# What Does an Arginine-Lined Groove Ask of a Binder?

One arginine stands out on this target: a long, positively charged side chain on a helix, within reach of several binder residues at once. What should a binder place around it, and around the acids, small residues and rings nearby?

The target is a DUF86 domain-containing protein from Pseudomonadota, possibly one domain of a longer chain. The binder is a 94-residue helical minibinder. Every structure and every binding effect described here is a computed prediction, not a laboratory measurement.

Target sequence: MEKGSANDLMQEIIRLTAQLNVIADKVEAISPEAERLVMRRHIGNVMAALDENLYRPILKQYPELDPHR

Starting binder sequence: MSKREREIEKLKKALEERELILRDIRRSYLRKKRKKEKKLRKAKKKKKKSKKEIEELEEEIAELRQIFGVALNKARAIIHSIEEELEELEEEEQ

Computed backbone of the complex, before any changes:
């Protein structure tokens, strides 16, 4: 993958990160509790997959694109 | 030294602290996951397998992943917010 494309993807991944946090906050307002717990599990899994499948592969190829490096 | 330059230095220090927190979140998760996975493998190899023990360990691993995902995503959003503030201040310095 070309570095310019990787940088463009990283910018969108960063925006997705922020949006997923908004979604997680809304999940905490779900009521009945049983549905909230299920959705909390799902959104947490999505967030873990974001790291594993998007952040890590890109940063392995281009460590200089790490936002906190 | 201007007030703006002092604020930039303060944000850079906060960023360094947050980056250490991010690293520790991942290291803690991987350490805890490995320990639970080892217990799970041992439980599956027992002659008298306990379905309850296996299911509890699998649930603990799933919960750990959920907690890790949420914690990591929040930490990254905070770091990104600090980086945006730094970019704005540094552009005004030019």
């Amino acid at each position: 993958m070309e570095k310019g494309s990787a940088n463009d993807l990283m910018q969108e991944i960063i925006r997705l990160t922020a949006q997923l946090n908004v979604i997680a906050d809304k999940v905490e307002a779900i009521s009945p509790e049983a549905e909230r717990l299920v959705m909390r599990r799902h959104i947490g899994n999505v967030m873990a997959a974001l790291d594993e499948n998007l952040y890590r592969p890109i940063l392995k190829q281009y460590p200089e694109l790490d936002p906190h490096r | 030294m201007s007030k703006r330059e002092r604020e930039i230095e303060k944000l850079k220090k906060a960023l360094e602290e947050r980056e250490l927190i991010l690293r520790d979140i991942r290291r803690s998760y991987l350490r805890k996951k490995r320990k639970k996975e080892k217990k799970l493998r041992k439980a599956k190899k027992k002659k008298k397998k306990s379905k309850k023990e296996i299911e509890e360990l699998e649930e603990e691993i799933a919960e750990l992943r959920q907690i890790f995902g949420v914690a990591l995503n929040k930490a990254r959003a905070i770091i990104h917010s600090i980086e945006e503030e730094l970019e704005e201040l540094e552009e005004e310095e030019q």

The arginine is the target's R41. In the starting design, the binder's E59 forms a salt bridge with it and Q66 hydrogen-bonds to it. Further along, the binder's R26 and R76 both pair with the target's D51, R65 pairs with E52, and N73 hydrogen-bonds at T17 and N21. Binder helix 1 supplies residues 19 to 26 of this interface, and helix 2 supplies residues 59 to 83.

Each round applies two swaps to the parent sequence, meaning the best design so far. If the prediction improves, both swaps are carried forward; otherwise the parent stays as it is.

## Around R41, D51 and H68

What happens when Q66W and E63N are made together on binder helix 2, beside the target's R41?

Result: Predicted affinity is far lower, and the parent sequence stays. In the parent, Q66 lies against R40 and R41 and hydrogen-bonds to R41, while E63 makes only slight contact with R41. The model finds no reliable placement for W66 or N63. Tryptophan's much greater bulk may be hard to fit here, though the pair cannot show which swap does the damage.

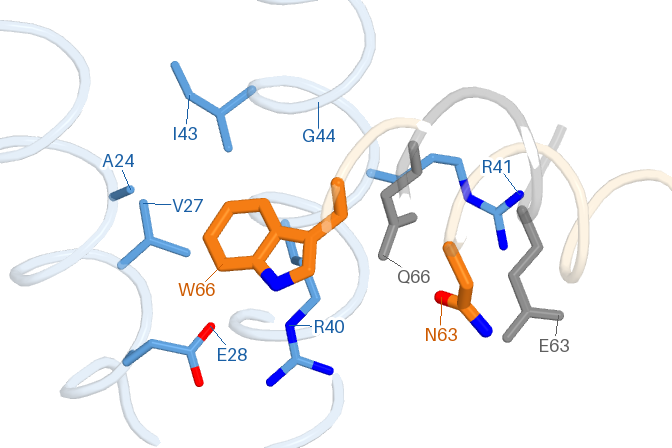
Close-up of Q66W and E63N near target residues R40, R41 and G44, with the old side chains gray, the new ones orange and the target's residues blue. Throughout, dashed lines are the polar contacts of just the one model drawn; the text follows the consensus of the predictions, so the two can differ.

Can charge replace two leucines, with L22R on helix 1 and L72E on helix 2?

Result: The swaps are predicted to impair binding severely, so neither is kept. L22 rests against the target's H68, and L72 against D51. With the new pair, no trustworthy arrangement emerges. One likely problem is E72, which would bring a negative charge towards the already negative D51.

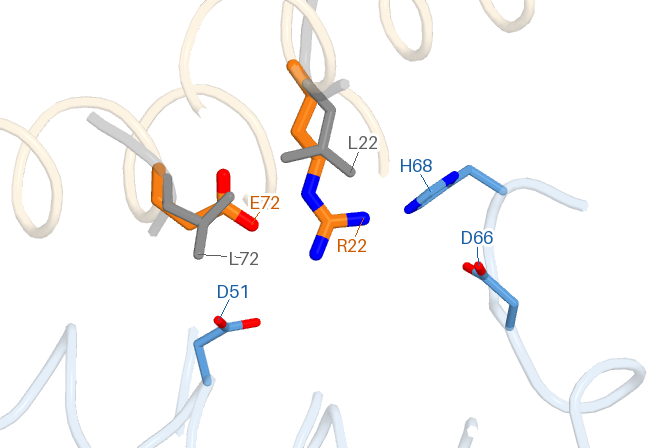
Close-up of L22R and L72E laid onto the earlier design's pose, near target residues D51, D66 and H68.

What if helix 1 takes L22F and R26E, giving H68 an aromatic neighbor and D51 an acidic one?

Result: By the model, this version is much less likely to bind, and the parent is unchanged. R26 forms a salt bridge with D51 and lies along R56, despite sharing that residue's positive charge. The replacements have no dependable pose. Reversing the charge opposite D51 is a plausible cause, but L22F changes at the same time.

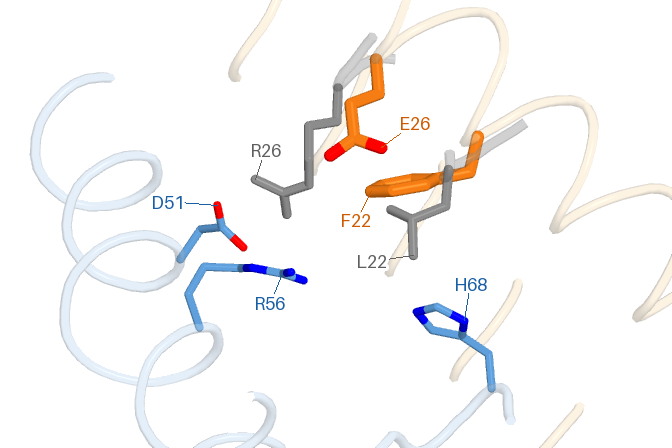
Close-up of R26E and L22F laid onto the earlier design's pose, near target residues D51, R56 and H68.

Does R41 accept a shorter acid and a neutral neighbor, through E59D and E63Q on helix 2?

Result: Computed binding goes down by a large margin, and both swaps are dropped. E59 has the salt bridge with R41, while E63 touches that arginine only lightly. D59 keeps the negative charge but Q63 loses it, which may weaken the surroundings of R41. The new contacts cannot be read with confidence, so the blame remains shared.

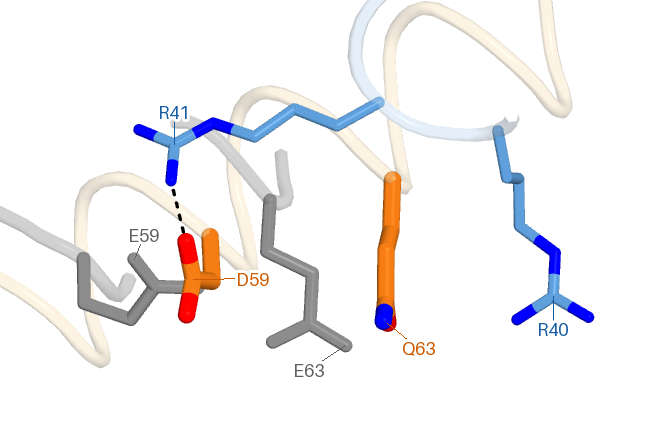
Close-up of E59D and E63Q near target residues R40 and R41.

## From I14 and H68 to N45

What do E19Q, on helix 1, and H80F, on helix 2, do at opposite edges of the interface?

Result: Predicted affinity is essentially unchanged, so the parent sequence stays. Q19 still rests against H68, as E19 does, and F80 still covers I14, as H80 does. The binder's Q66 also gains contact with N45. The similar outcome probably reflects how well the original contacts survive.

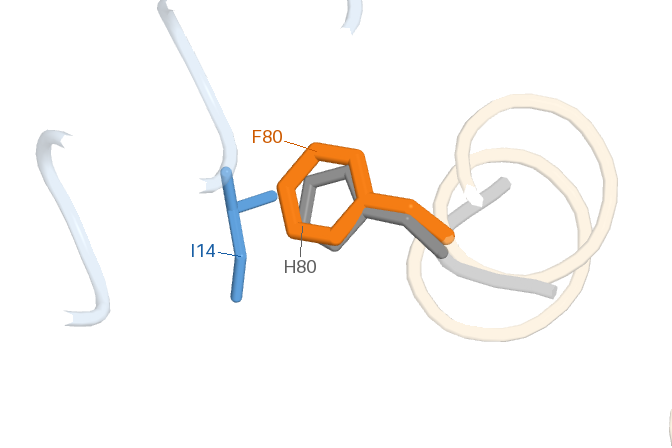
Close-up of H80F near target residue I14.

Can the binder give up the charge of R26 while shortening the acid at 59, with R26Q and E59D?

Result: The modelled interaction gets much weaker, and the parent is retained. R26 pairs with D51 and lies along R56; E59 pairs with R41. Neither Q26 nor D59 can be placed confidently. Q26 cannot form the salt bridge, but R76 also serves D51, so the old contacts do not fully explain so large a drop.

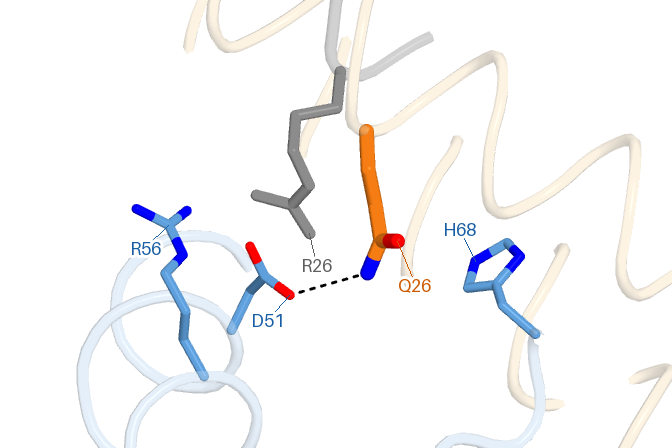
Close-up of R26Q near target residues D51, R56 and H68.

What if a small polar residue enters at 62 while the side chain at 66 shrinks, through A62S and Q66A?

Result: This pair is predicted to improve binding, and both swaps are carried forward. A62 barely reaches R41, whereas S62 hydrogen-bonds to R41 and N45, and its backbone makes another hydrogen bond to N45. A66 loses Q66's hydrogen bond to R41 but sits against R41 and G44. The added polar contacts at 62 may outweigh that loss, though the two swaps are not tested apart.

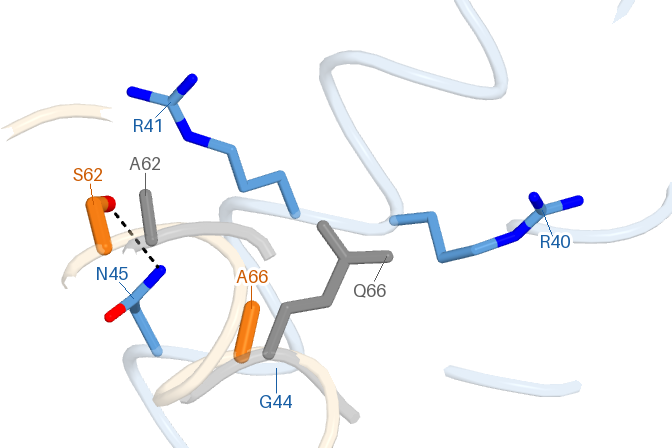
Close-up of Q66A and A62S near target residues R40, R41, G44 and N45.

## N45, A48 and the N21 side

With S62 and A66 now in the parent, can helix 2 exchange a charge for grease at 65 and add a hydroxyl at 77, with R65I and A77S?

Result: Computed binding goes down, and the parent sequence stands. R65 hydrogen-bonds to N45, lies on A48 and forms a salt bridge with E52; I65 only brushes G44, N45 and A48. S77 gains a hydrogen bond to N21, but the backbone hydrogen bond from S62 to N45 disappears. Isoleucine's lack of charge opposite E52 is the likeliest cost.

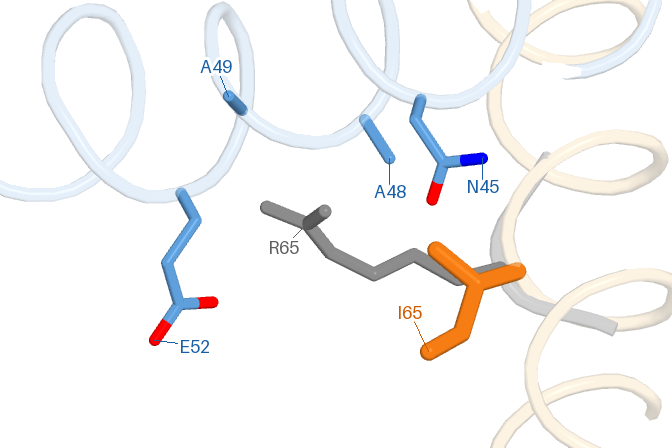
Close-up of R65I near target residues N45, A48, A49 and E52.

Is an aromatic, polar side chain a better stand-in at 65, when R65Y comes with F68I?

Result: No; this version is far less likely to bind, by the model, and neither swap is kept. Y65 still covers N45 and A48 and hydrogen-bonds to E52, but it cannot form R65's salt bridge. F68 lightly meets A48 and D51, while I68 has no lasting target contact. The lost charge at 65 may matter, but contacts from S62 to N45 and from N73 to N21 also go, so the cause is mixed.

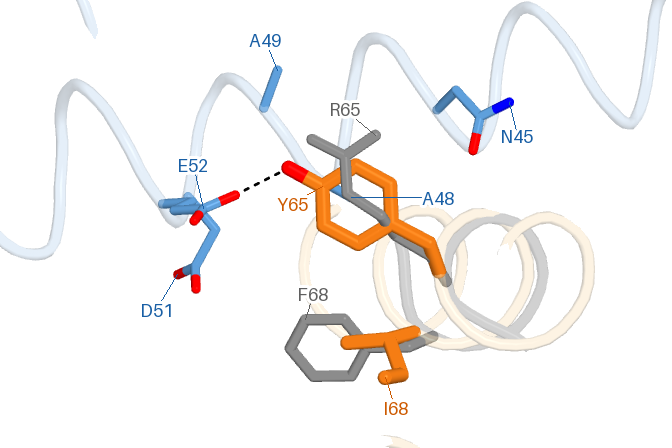
Close-up of R65Y and F68I near target residues N45, A48, D51 and E52.

Would two serines suit helix 2, one by R41 through A66S and one by N21 through K74S?

Result: Predicted affinity falls sharply, leaving the parent as it was. A66 sits against R41 and G44, while K74 scarcely meets N21. Neither serine has a settled position in the model. The change at 66 is small and the contact at 74 slight, so the contacts do not explain the scale of the loss.

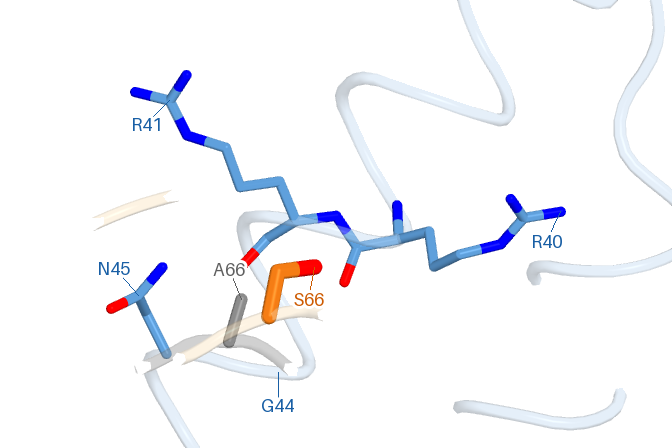
Close-up of A66S laid onto the earlier design's pose, near target residues R40, R41, G44 and N45.

What if the same stretch takes larger, oily side chains, with A66L and A77V?

Result: The modelled interaction becomes far weaker, and both swaps are left behind. A66 fits against R41 and G44, and A77 comes only lightly near N21. No convincing pose appears for L66 or V77. Extra bulk may crowd one or both places, although the starting design's Q66 shows that size alone does not settle what position 66 accepts.

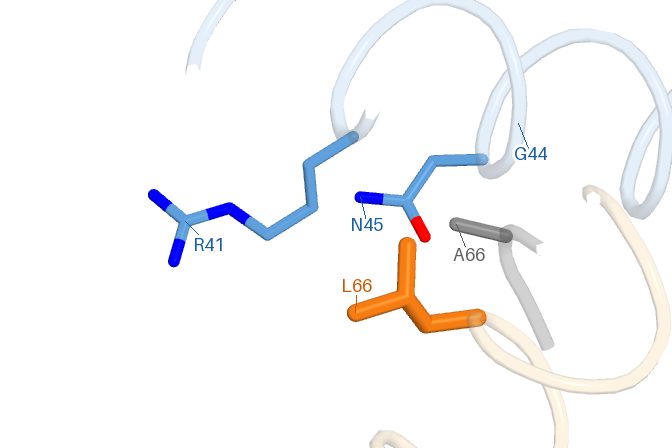
Close-up of A66L near target residues R41, G44 and N45.

## D51, P67 and the helix between them

Does an acid at 72 fare differently beside a neutral residue at 83, when L72E and E83Q are combined?

Result: The pair is predicted to impair binding strongly, so the parent remains. L72 contacts D51, and E83 lightly meets P67 and H68. The new side chains cannot be positioned reliably. Again, E72 would set one negative charge near another, a reasonable explanation that E83Q keeps from being certain.

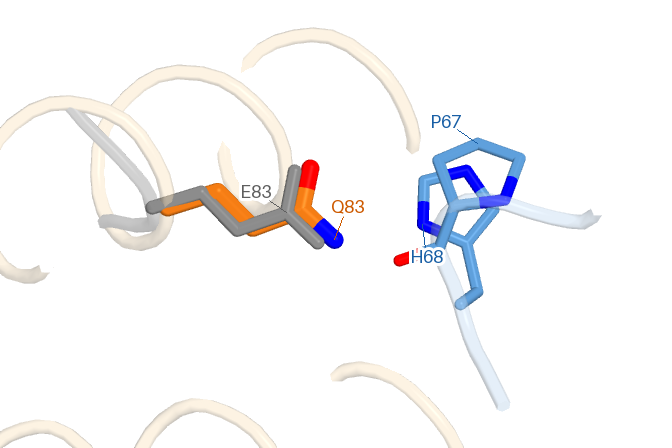
Close-up of E83Q laid onto the earlier design's pose, near target residues P67 and H68.

Can helix 1 manage with a smaller L22A while helix 2 takes a proline, K74P?

Result: Computed binding drops steeply, and neither swap goes forward. L22 touches H68, and K74 has only faint contact with N21. The model offers no credible placement for A22 or P74. Proline tends to disrupt a helix, so P74 may disturb much more than its own small contact.

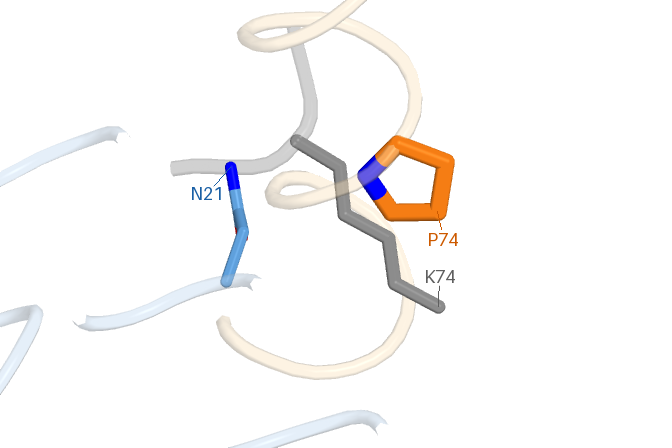
Close-up of K74P laid onto the earlier design's pose, near target residue N21.

What do R26Q and E59D do now that the parent carries S62 and A66?

Result: Binding is predicted to be about the same, and the parent is kept. Q26 loses R26's salt bridge with D51 and has no stable target contact. D59 keeps the salt bridge with R41 and adds a backbone hydrogen bond to it, while E83 gains contact with P67. These gains may offset the loss at 26. The same swaps fare much worse in the starting sequence, so their effect depends on their surroundings.

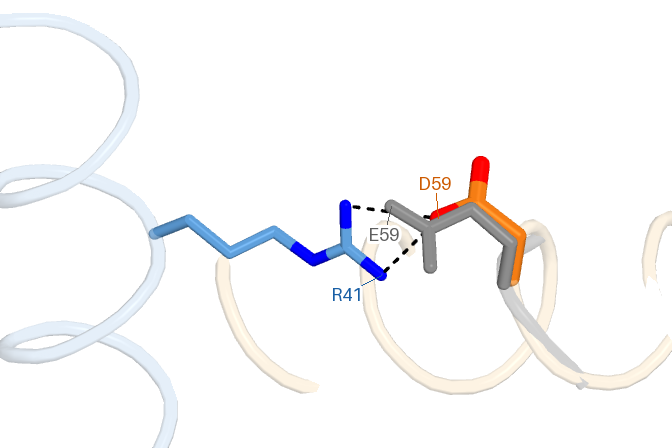
Close-up of E59D near target residue R41.

What follows from changing two neighboring anchors on helix 2, with N73H and R76E?

Result: This version is much less likely to bind, by the model, and the parent is unchanged. N73 hydrogen-bonds to the backbone of T17 and to N21, and lies against N21 and M47. R76 pairs with D51 and contacts Y55 and H68. Neither replacement finds a dependable pose. E76 would face D51 with the same charge, a likely problem, though N73H may contribute too.

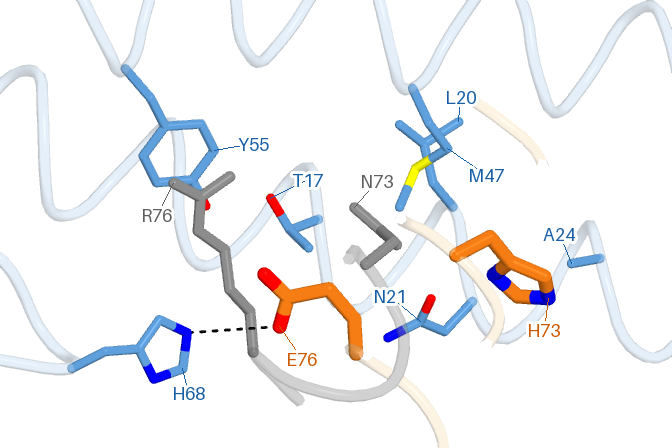
Close-up of N73H and R76E near target residues T17, N21, M47, Y55 and H68.

Can the charge facing R41 be reversed and the side chain at 65 removed, through E59R and R65G?

Result: Predicted affinity is far lower, and both swaps are rejected. E59 forms the salt bridge with R41, while R65 reaches N45, A48 and E52. The model cannot place the new pair with confidence. Putting R59 near R41 would likely cause repulsion, but G65 also removes a whole side chain, so the share of each is unknown.

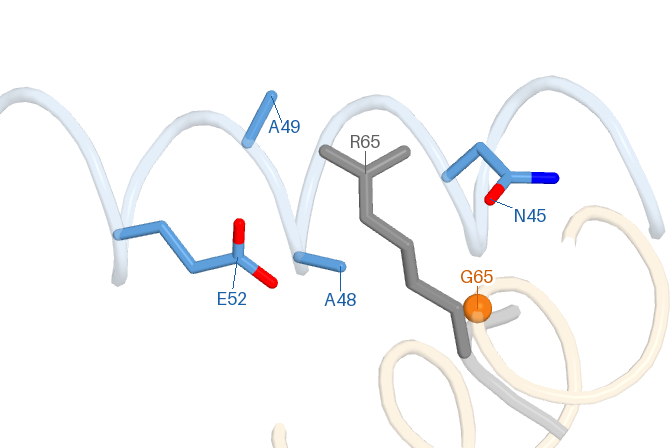
Close-up of R65G near target residues N45, A48, A49 and E52.

## R41 again, then D66 and Y55

What if E59D comes instead with K12E, a change on helix 1 away from the target?

Result: The modelled interaction gets stronger, and both swaps join the parent sequence. D59 keeps the salt bridge with R41, as E59 has it. Neither K12 nor E12 has a lasting target contact. The listed contacts therefore do not explain the gain, and it cannot be assigned to either swap.

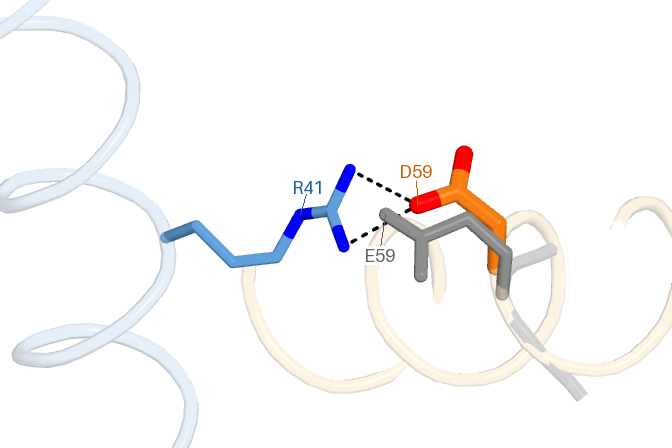
Close-up of E59D near target residue R41.

Can the far end of helix 2 use a positive charge and a larger ring, with I79K and H80Y?

Result: The pair is predicted to improve binding, and both swaps are carried forward. I79 rests against H68, while K79 forms a salt bridge with D66. H80 covers I14; Y80 covers I14 and reaches Y55 too. L15 gains contact with H68 as L22 loses it, and the acids E19 and E83 now sit near the like-charged D66. The new opposite-charge pair at D66 is a likely source of the gain, but Y80 may share it.

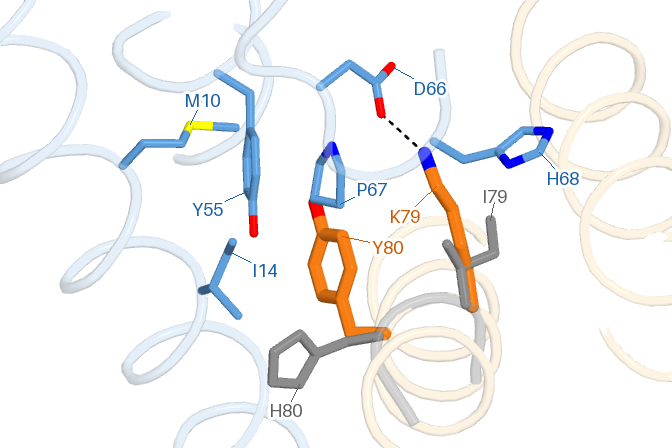
Close-up of H80Y and I79K near target residues I14, Y55, D66, P67 and H68.

The overall best design is this latest parent, carrying K12E, E59D, A62S, Q66A, I79K and H80Y. It is predicted to bind far better than the starting design.

Final binder sequence: MSKREREIEKLEKALEERELILRDIRRSYLRKKRKKEKKLRKAKKKKKKSKKEIEELEDEISELRAIFGVALNKARAIKYSIEEELEELEEEEQ

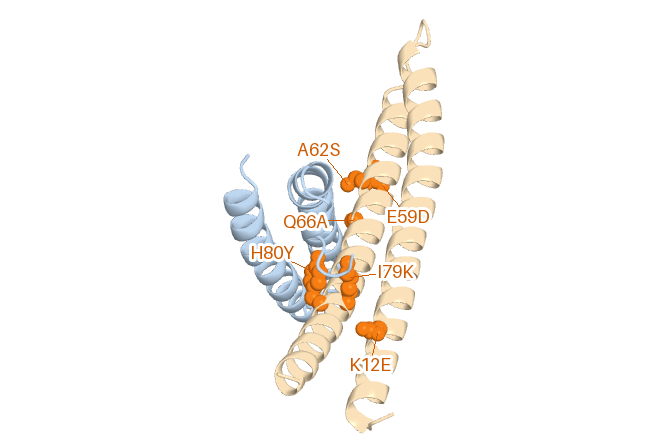
The whole final complex, with the target in pale blue, the binder in pale orange and the side chains that differ from the start as orange spheres.

## What this target wants from a binder

Around R41, the predictions favor acids. Position 59 works with glutamate or aspartate, and the final design also pairs E63 with R41. Neutral residues at 63 appear only in losing pairs, as does arginine at 59, so each warning carries some doubt. Serine at 62 and alanine at 66 form a favorable combination beside R41, G44 and N45. Tryptophan, leucine and serine at 66 all fall in losing pairs.

For E52 and D51, the model favors positive charge. Arginine at 65 outperforms the isoleucine, tyrosine and glycine versions, though each comes with another swap. Arginine at 76 serves D51, and so does R26, but glutamine at 26 is tolerated in one setting and not in another. An acid at 72, beside D51, is best avoided: it loses in two different pairs.

N73 supplies hydrogen bonds at T17 and N21, and its only tested replacement loses alongside a charge reversal at 76. At the far end, lysine at 79 suits D66, while an aromatic ring at 80 suits I14, with tyrosine also reaching Y55. Replacements at 22 lose in every pair tried, yet the final design does without L22's contact with H68, so that contact does not look essential. Proline at 74, in the middle of the contacting helix, is a risk worth avoiding.